# A Three-Helix Minibinder Against Sarcosine Oxidase Subunit Gamma

## The starting design and how it sits

The target is the gamma subunit of sarcosine oxidase from Hyphomicrobiales, possibly one domain of it. Every structure and every ranking described here came from computer prediction; nothing has been measured in the laboratory.

Target sequence: MRDLTSSWPAVPDWSHVILDRPDISARSLPLGSQHLVSGDLDTFAAKAGLADTGVGAFAETKGERYALRVARDRMLVVNAPADGGWHPDGYAVTDVSALYHVFEIEGPGLDALIGEATAMDPAIGSPSAAILFAGQQAIACHHEGRLRLHVERGFAPYIWQWLESRD

The binder is a minibinder of 79 residues. Its second and third helices are joined by a short loop around residues 53 to 57.

Starting binder sequence: GRVTKKEAKDLAREARRQAKRIAKEFGVDDDEAEEIAEQLEEHFLATLEDELEAGGFSEESARRLMAAVLRFLRKILRQ

Predicted structure:
């Protein structure tokens, strides 16, 4: 009888998870807040003081507050406070701070790692920051030169295992 | 909408059925396939219940997670 218990990815203590290799460094990154915003993104951005309505896949972001476009009328907003629910101004806000785990990855081997993880050409990118990374859905940007992957928390152990196990 | 506790259990049961079919595709006998399916069901349900405590997630996300867990099963069965 096969026992697969040890084969499933464990949920680690993310506060102490670090990968440090000559080619890449990777860690879990605690962020203040994350919200999904749907509907009239321009109106939300203006009220929140955001410079734009979200960048696409592998695009550069900077600063504490930023947005990642995931659909024509939907974006993930990082560190901009927002009240949840439907707003009469034409948008809806969902607090996903506990639902999205964030990895930050950097190093001289980052381009090679991205090429192994996705078929998307990062130099071209995509209007949507939502991509398939190591077979899992993720929302990807380069924050001040480092790759950030926003991953629904149930997928985080599978992404991390892929990072640990790659050659 | 967000997945309820009942929906999570229903999804886990569906994942169990698919896991058994996958195991049998890899030549695993019926008794062992059932045990593998039970282990996957327990793992997937525990993951969904953790997500419910963290604020829940959509049925679409839960089904994507089911697909990921089943893909992982295929990976370990090939080894």
């Amino acid at each position: 009888m096969r026992d697969l218990t040890s084969s499933w990815p464990a949920v680690p203590d993310w506060s102490h998870v670090i990968l440090d290799r000559p080619d890449i460094s990777a860690r879990s990154l605690p962020l203040g807040s994350q919200h999904l915003v749907s509907g009239d993104l321009d109106t939300f951005a203006a009220k929140a003081g955001l410079a734009d309505t979200g960048v696409g896949a592998f695009a550069e972001t900077k600063g504490e507050r930023y947005a990642l476009r995931v659909a024509r009328d939907r974006m993930l907003v990082v560190n901009a406070p927002a009240d949840g629910g439907w707003h009469p101004d034409g948008y809806a806000v969902t607090d996903v701070s506990a639902l999205y785990h964030v990895f930050e990855i950097e190093g001289p081997g980052l381009d090679a790692l991205i090429g192994e993880a996705t078929a998307m050409d990062p130099a071209i990118g995509s209007p949507s920051a939502a991509i398939l990374f190591a077979g899992q859905q993720a929302i990807a940007c380069h924050h001040e030169g480092r790759l950030r992957l926003h991953v629904e928390r149930g997928f985080a152990p599978y992404i991390w295992q892929w990072l640990e196990s790659r050659d | 909408g967000r997945v309820t506790k009942k929906e999570a259990k229903d999804l886990a049961r569906e994942a169990r059925r698919q896991a058994k079919r996958i195991a049998k595709e890899f030549g695993v006998d019926d008794d062992e396939a059932e045990e593998i399916a039970e282990q996957l069901e327990e793992h997937f349900l525990a993951t969904l219940e953790d997500e419910l405590e963290a604020g829940g997630f959509s049925e679409e996300s839960a089904r994507r997670l089911m697909a990921a867990v089943l893909r992982f099963l295929r990976k370990i069965l090939r080894q």

How this design sits on the target could not be modelled with confidence, so its contacts are left undescribed. Each round below changed one or two binder residues in the best design so far, called the reference.

## The second helix and the loop that follows it

Round 1 combined Leu40Pro + Ala54Phe, the first in the second helix and the second in the loop. The pair scored level with the starting design, which stayed the reference. Neither version had a dependable placement on the target, so no contact can explain the tie. Proline usually disturbs a helix and phenylalanine adds bulk, but the prediction showed no net effect from the two together.

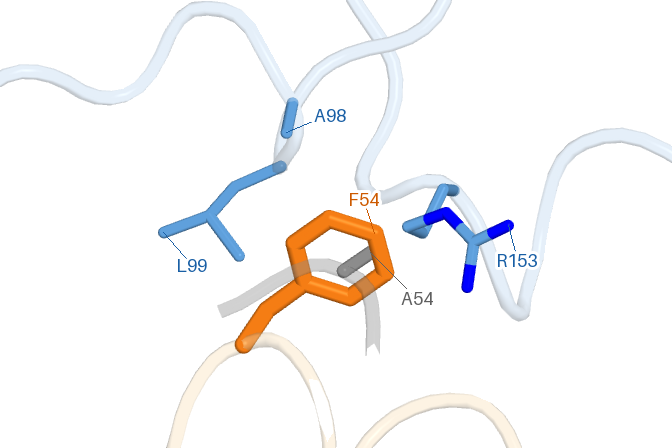
Close-up of the binder edit Ala54Phe near target residues Ala98, Leu99 and Arg153, with the old side chain gray, the new one orange and the target blue. In every panel, a dashed line is a polar contact in that particular model; the description keeps to bonds found in a majority of the models.

Round 2 joined Leu40Phe in the second helix with Leu77Asp near the end of the third. This variant ranked lower than the reference, and both edits were dropped. Again the placement was too uncertain to compare contacts. Aspartate puts a charge where a greasy side chain had been, which may have hurt, but the edits were made together and the loss can't be assigned to either.

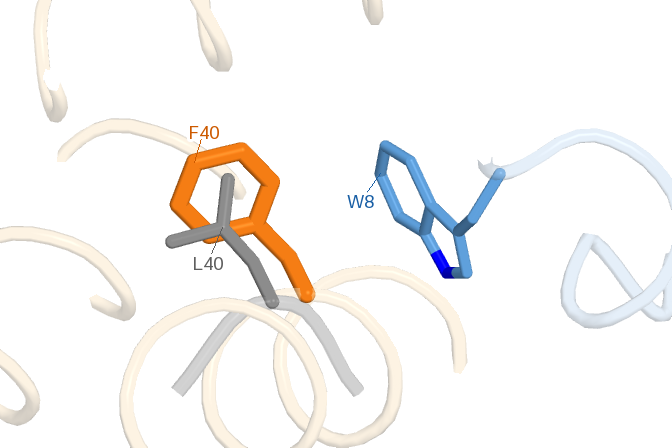
Close-up of the binder edit Leu40Phe beside target residue Trp8.

## The face of the third helix

In round 3 the edits were Arg71Tyr + Ile76Leu, both in the third helix. The result was a tie, and the reference did not change. In the variant's model, Leu76 lay against the target's Ser7 and Trp8, while Tyr71 made no lasting contact. Without a reliable view of the old contacts, it is unclear whether anything was gained at position 76.

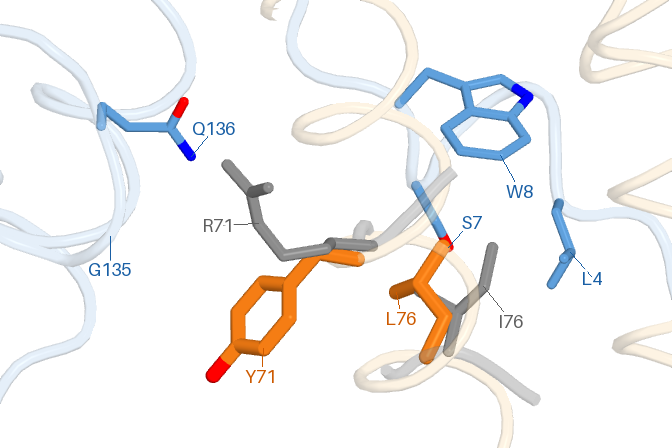
Close-up of the binder edits Ile76Leu and Arg71Tyr with target residues Leu4, Ser7, Trp8, Gly135 and Gln136.

Round 4 made a single edit, Ala68Leu, midway along the third helix. It was a better predicted binder than the starting design and became the new reference. Leu68 nestled against the target's Gln136, Phe155 and Tyr158. What Ala68 had touched is unknown, but leucine's larger nonpolar side chain probably fills space beside those two aromatic rings that alanine's single methyl group could not.

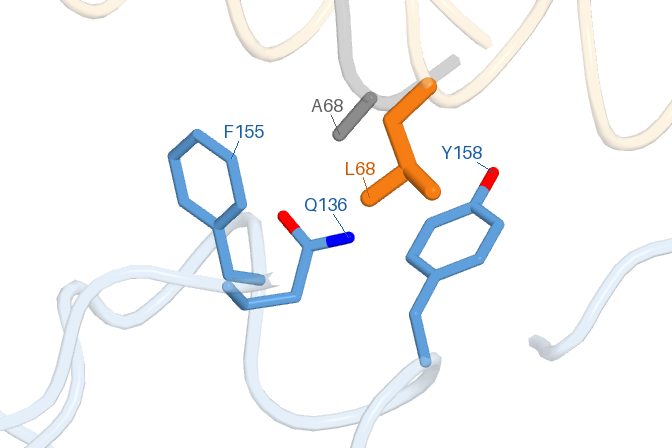
Close-up of the binder edit Ala68Leu with target residues Gln136, Phe155 and Tyr158.

Round 5 tried Phe72Tyr, one helical turn further along. The score was essentially unchanged, so Phe72 stayed. In the reference, Phe72 was in contact with Trp8, Pro9, Tyr158 and Gln161 of the target. Tyr72 held all four and added a hydrogen bond to Gln161. That extra bond brought no predicted advantage; perhaps the aromatic ring, common to both residues, does most of the work.

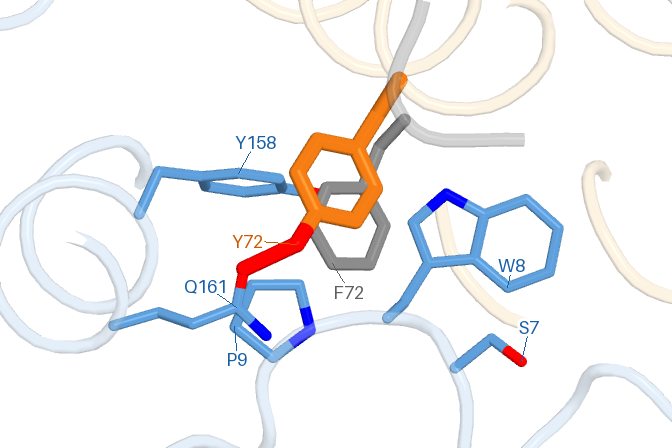
Close-up of the binder edit Phe72Tyr with target residues Ser7, Trp8, Pro9, Tyr158 and Gln161.

Round 6 brought Arg64Gln, near the start of the third helix. It ranked below the reference, and Arg64 was retained. Arg64 had rested on the target's Gln137 and Phe155 and formed a salt bridge with Glu152. Gln64 kept the first two contacts and gained a hydrogen bond to Gln137, but a neutral side chain cannot make the salt bridge. Binder residue Glu51 also lost its hydrogen bond to the backbone of target Gly154. The missing positive charge beside Glu152 is a likely reason for the decline.

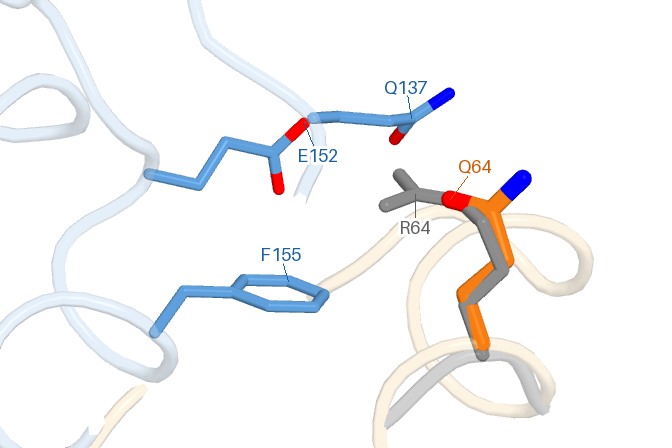
Close-up of the binder edit Arg64Gln with target residues Gln137, Glu152 and Phe155.

Round 7 introduced Leu73Phe, next to Phe72. The variant scored above the reference and replaced it, so Ala68Leu and Leu73Phe were now carried together. Leu73 had only grazed the target's Leu4 and Trp8, whereas Phe73 settled firmly against both. Two contacts in the second helix disappeared: Glu32 with Arg2 and Gln39 with Asp3. The larger aromatic surface against Leu4 and Trp8 plausibly outweighed them.

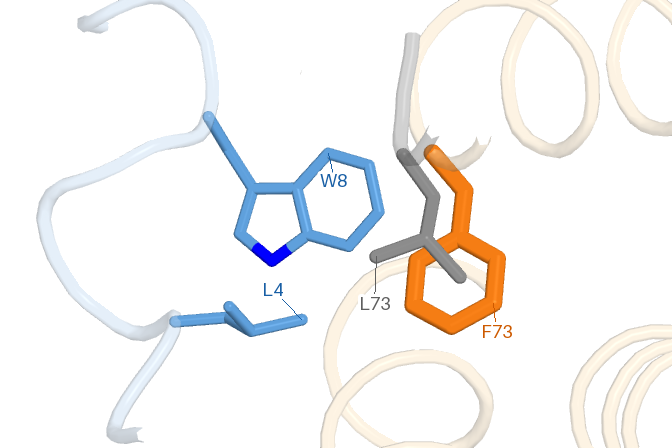
Close-up of the binder edit Leu73Phe with target residues Leu4 and Trp8.

Round 8 returned to position 72 with Phe72Met. This was a poorer predicted binder, and the reference stood. Met72 still met Trp8 and Tyr158 but lost Pro9 and Gln161, and binder residue Ile76 came away from Trp8. Elsewhere there were gains: Glu32 touched Arg2, Gln39 touched Asp3, and the backbone of Asp50 formed a hydrogen bond with Arg153. These did not rescue the ranking. Methionine is nonpolar but has no ring, which may be why it fared worse here than phenylalanine or tyrosine.

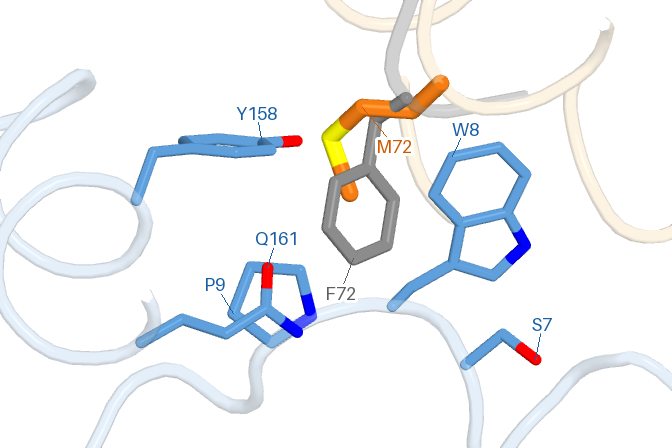
Close-up of the binder edit Phe72Met with target residues Ser7, Trp8, Pro9, Tyr158 and Gln161.

## The loop between the second and third helices

Round 9 tested Gly55Phe in the connecting loop. It fell far below the reference and was not kept. Gly55 had made only slight contact with the target's Leu99; Phe55 pressed against both Thr94 and Leu99. The added contacts therefore do not explain the result. Glycine allows backbone shapes that other residues resist, so a strained loop is one possible cause, though the model does not establish it.

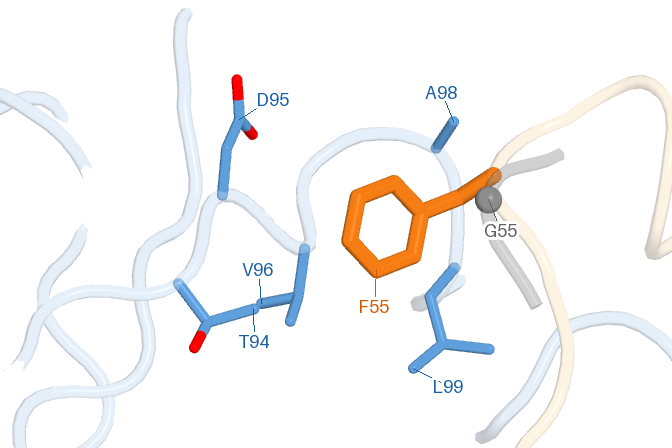
Close-up of the binder edit Gly55Phe with target residues Thr94, Asp95, Val96, Ala98 and Leu99.

## The second helix, from Met1 to Arg153

Round 10 paired Glu35His + Glu51Thr, at two separate points on the second helix. The pair ranked far higher than the reference and took its place, joining Ala68Leu and Leu73Phe. Glu35 had rested on the target's Met1; His35 did the same and added a hydrogen bond to the backbone of Arg2. Glu51 had contacted Arg153 and bonded to the backbone of Gly154, but it also sat close to Glu152, another negative charge. Thr51 gave up the bond to Gly154, kept Arg153 and gained Leu99. Nearby, Gln39 now reached Asp3 and Leu4. Relief from the repulsion near Glu152 may have helped, but the two edits were never separated, so their shares are unknown.

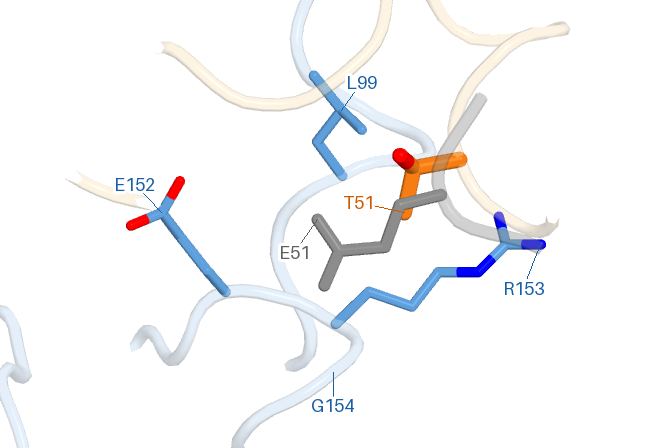
Close-up of the binder edit Glu51Thr with target residues Leu99, Glu152, Arg153 and Gly154.

Round 11 combined Gln39Glu in the second helix with Phe57Met in the loop. The double variant scored far below the reference, which was unchanged. Gln39 had formed hydrogen bonds to the backbone of Arg2 and Leu4 while lying against Asp3 and Leu4. Glu39 kept only the bond to Leu4 and placed its negative charge near Asp3. Phe57 had touched Glu152; Met57 touched Phe155 instead. Leu65 gained contact with Gly154, and Ile76 lost Trp8. Like charges at Glu39 and Asp3 could account for part of the drop, but this round alone cannot apportion it.

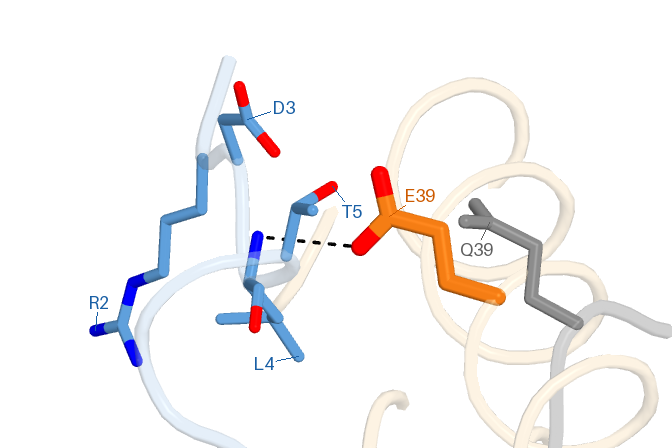
Close-up of the binder edit Gln39Glu with target residues Arg2, Asp3, Leu4 and Thr5, from the round that also carried Phe57Met.

Round 12 made Gln39Glu by itself. It too ranked below the reference, though the fall was smaller than for the pair, and Gln39 remained. This time Glu39 kept its contacts with Asp3 and Leu4 and its bond to the Leu4 backbone, but lost the bond to the Arg2 backbone. Glu32 gained a salt bridge with Arg2, without making up the difference. The edit is thus unfavorable on its own, and repulsion from Asp3 is a reasonable explanation. Phe57Met was not tried alone, so its part in the previous round stays open.

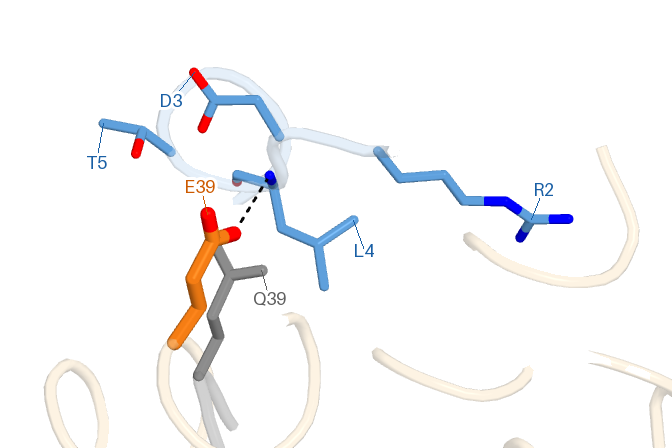
Close-up of the binder edit Gln39Glu, made alone, with target residues Arg2, Asp3, Leu4 and Thr5.

## Around Gln137, Phe155 and Pro157

Round 13 revisited the third helix with Arg64His. The variant was a far poorer predicted binder, and arginine stayed. In the current reference Arg64 lay against Gln137 and Phe155, with no salt bridge to Glu152 now seen. His64 preserved both contacts and gained a hydrogen bond to Gln137. In the loop, Ala54 shifted from Leu99 to Arg153, and Phe57 picked up Leu99 and Phe155. The direct contacts do not account for so large a loss. Histidine is usually mostly uncharged near neutral pH, so weaker attraction to the nearby Glu152 may contribute, as it may have with glutamine.

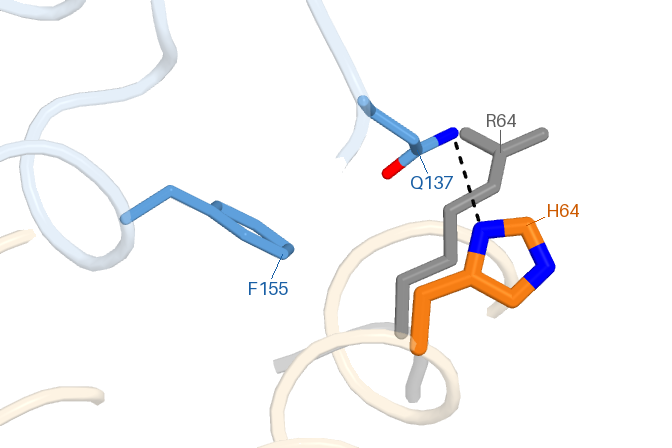
Close-up of the binder edit Arg64His with target residues Gln137 and Phe155.

Round 14 placed Thr47Ile on the second helix. It matched the reference without surpassing it, so Thr47 was kept. Thr47 had just brushed Gly154, while Ile47 lay against Val11, Gly154 and Pro157. Gln39 also gained a hydrogen bond to Asp3, and His43 reached Pro9 and Tyr158. Against that, Ala54 lost Leu99, Arg64 lost Gln137 and Phe73 lost Leu4. The new nonpolar contacts may have been offset by those losses.

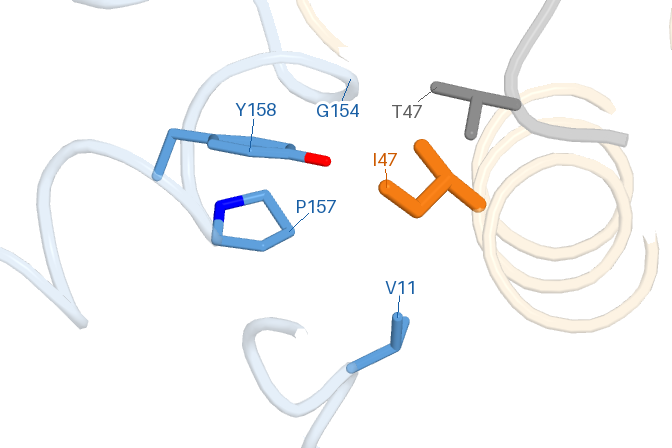
Close-up of the binder edit Thr47Ile with target residues Val11, Gly154, Pro157 and Tyr158.

## The start of the second helix, beside Met1 and Arg2

Round 15 tried Glu32Ser. It scored below the reference, and Glu32 was retained. Glu32 had covered Met1 and formed a hydrogen bond to the backbone of Arg2. Ser32 made only faint contact with Met1 and lost that bond, as did Gln39, which bonded to Asp3 instead. Ile36 gained contact with Arg2. Serine is probably too short to replace glutamate's reach, and it brings no negative charge near Arg2.

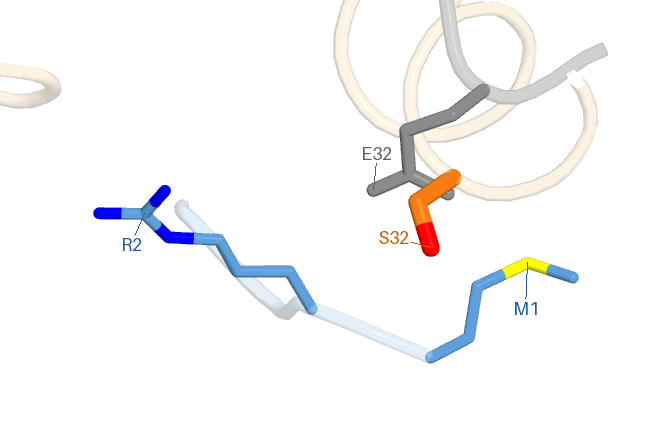
Close-up of the binder edit Glu32Ser with target residues Met1 and Arg2.

Round 16 put a positive charge at the same place with Glu32Lys. The ranking dropped far below the reference, which again held. Lys32 met Met1 only lightly and lost the bond to the Arg2 backbone; His35 and Gln39 lost theirs as well. Gln39 gained a hydrogen bond to Asp3. Repulsion between Lys32 and Arg2 is a plausible cause.

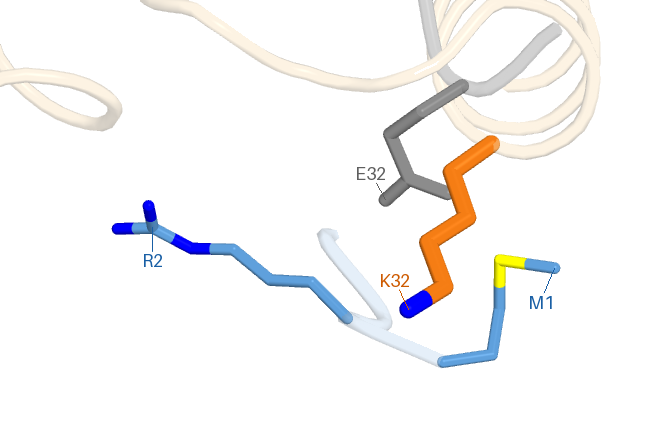
Close-up of the binder edit Glu32Lys with target residues Met1 and Arg2.

Round 17 tested Glu32Tyr. This also ranked far lower, leaving the reference in place. Tyr32 rested on both Met1 and Arg2 and kept the hydrogen bond to the Arg2 backbone, so its own contacts looked sound. Around it, however, His35 and Gln39 lost their bonds to that backbone, and Ala54 moved from Leu99 to Arg153. Gln39 gained a bond to Asp3, and Ile76 gained contact with Leu4. Loss of the negative charge near Arg2, common to all three replacements, may matter here too.

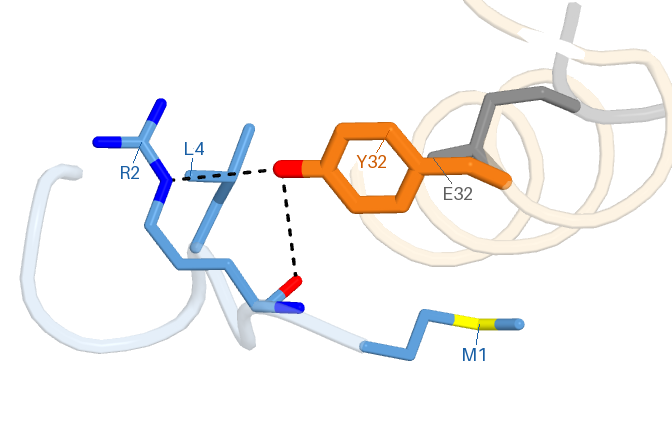
Close-up of the binder edit Glu32Tyr with target residues Met1, Arg2 and Leu4.

## The complete interface

The best design overall was the reference set in round 10, carrying Glu35His, Glu51Thr, Ala68Leu and Leu73Phe. It ranked far above the starting design, and its placement on the target was predicted with confidence.

Final binder sequence: GRVTKKEAKDLAREARRQAKRIAKEFGVDDDEAEHIAEQLEEHFLATLEDTLEAGGFSEESARRLMALVLRFFRKILRQ

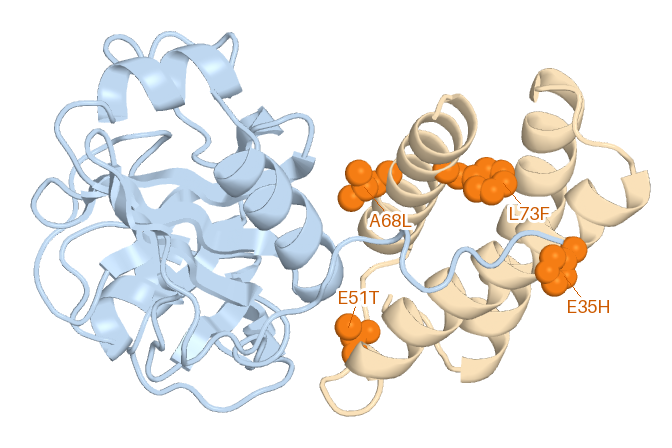
The whole final complex, with the target pale blue, the binder pale orange and the side chains that differ from the start shown as orange spheres.

## What this target wants from a binder

The predictions favor a nonpolar, largely aromatic surface on the third helix. Leucine at 68 suits Gln136, Phe155 and Tyr158, and phenylalanine at 73 suits Leu4 and Trp8. Position 72 wants an aromatic ring against Trp8, Pro9, Tyr158 and Gln161: phenylalanine and tyrosine scored alike, and methionine fell behind. Arginine is favored at 64, near Glu152; glutamine and histidine both did worse despite bonding to Gln137.

Along the second helix, the target's first residues call for polar side chains with the right charge. Glutamate is preferred at 32, beside Met1 and Arg2, over serine, lysine or tyrosine. Neutral glutamine is preferred at 39, because glutamate faces Asp3. Histidine at 35 and threonine at 51 are supported only as a pair. Position 47 tolerates either threonine or isoleucine.

The changes to avoid are a negative charge near Asp3, a positive one near Arg2, and phenylalanine in place of Gly55. A negative charge near Glu152 is also suspect, though less firmly, since Glu51 was replaced only alongside Glu35. The more general lesson is that a new contact does not guarantee a better predicted binder: several edits gained one and still ranked lower.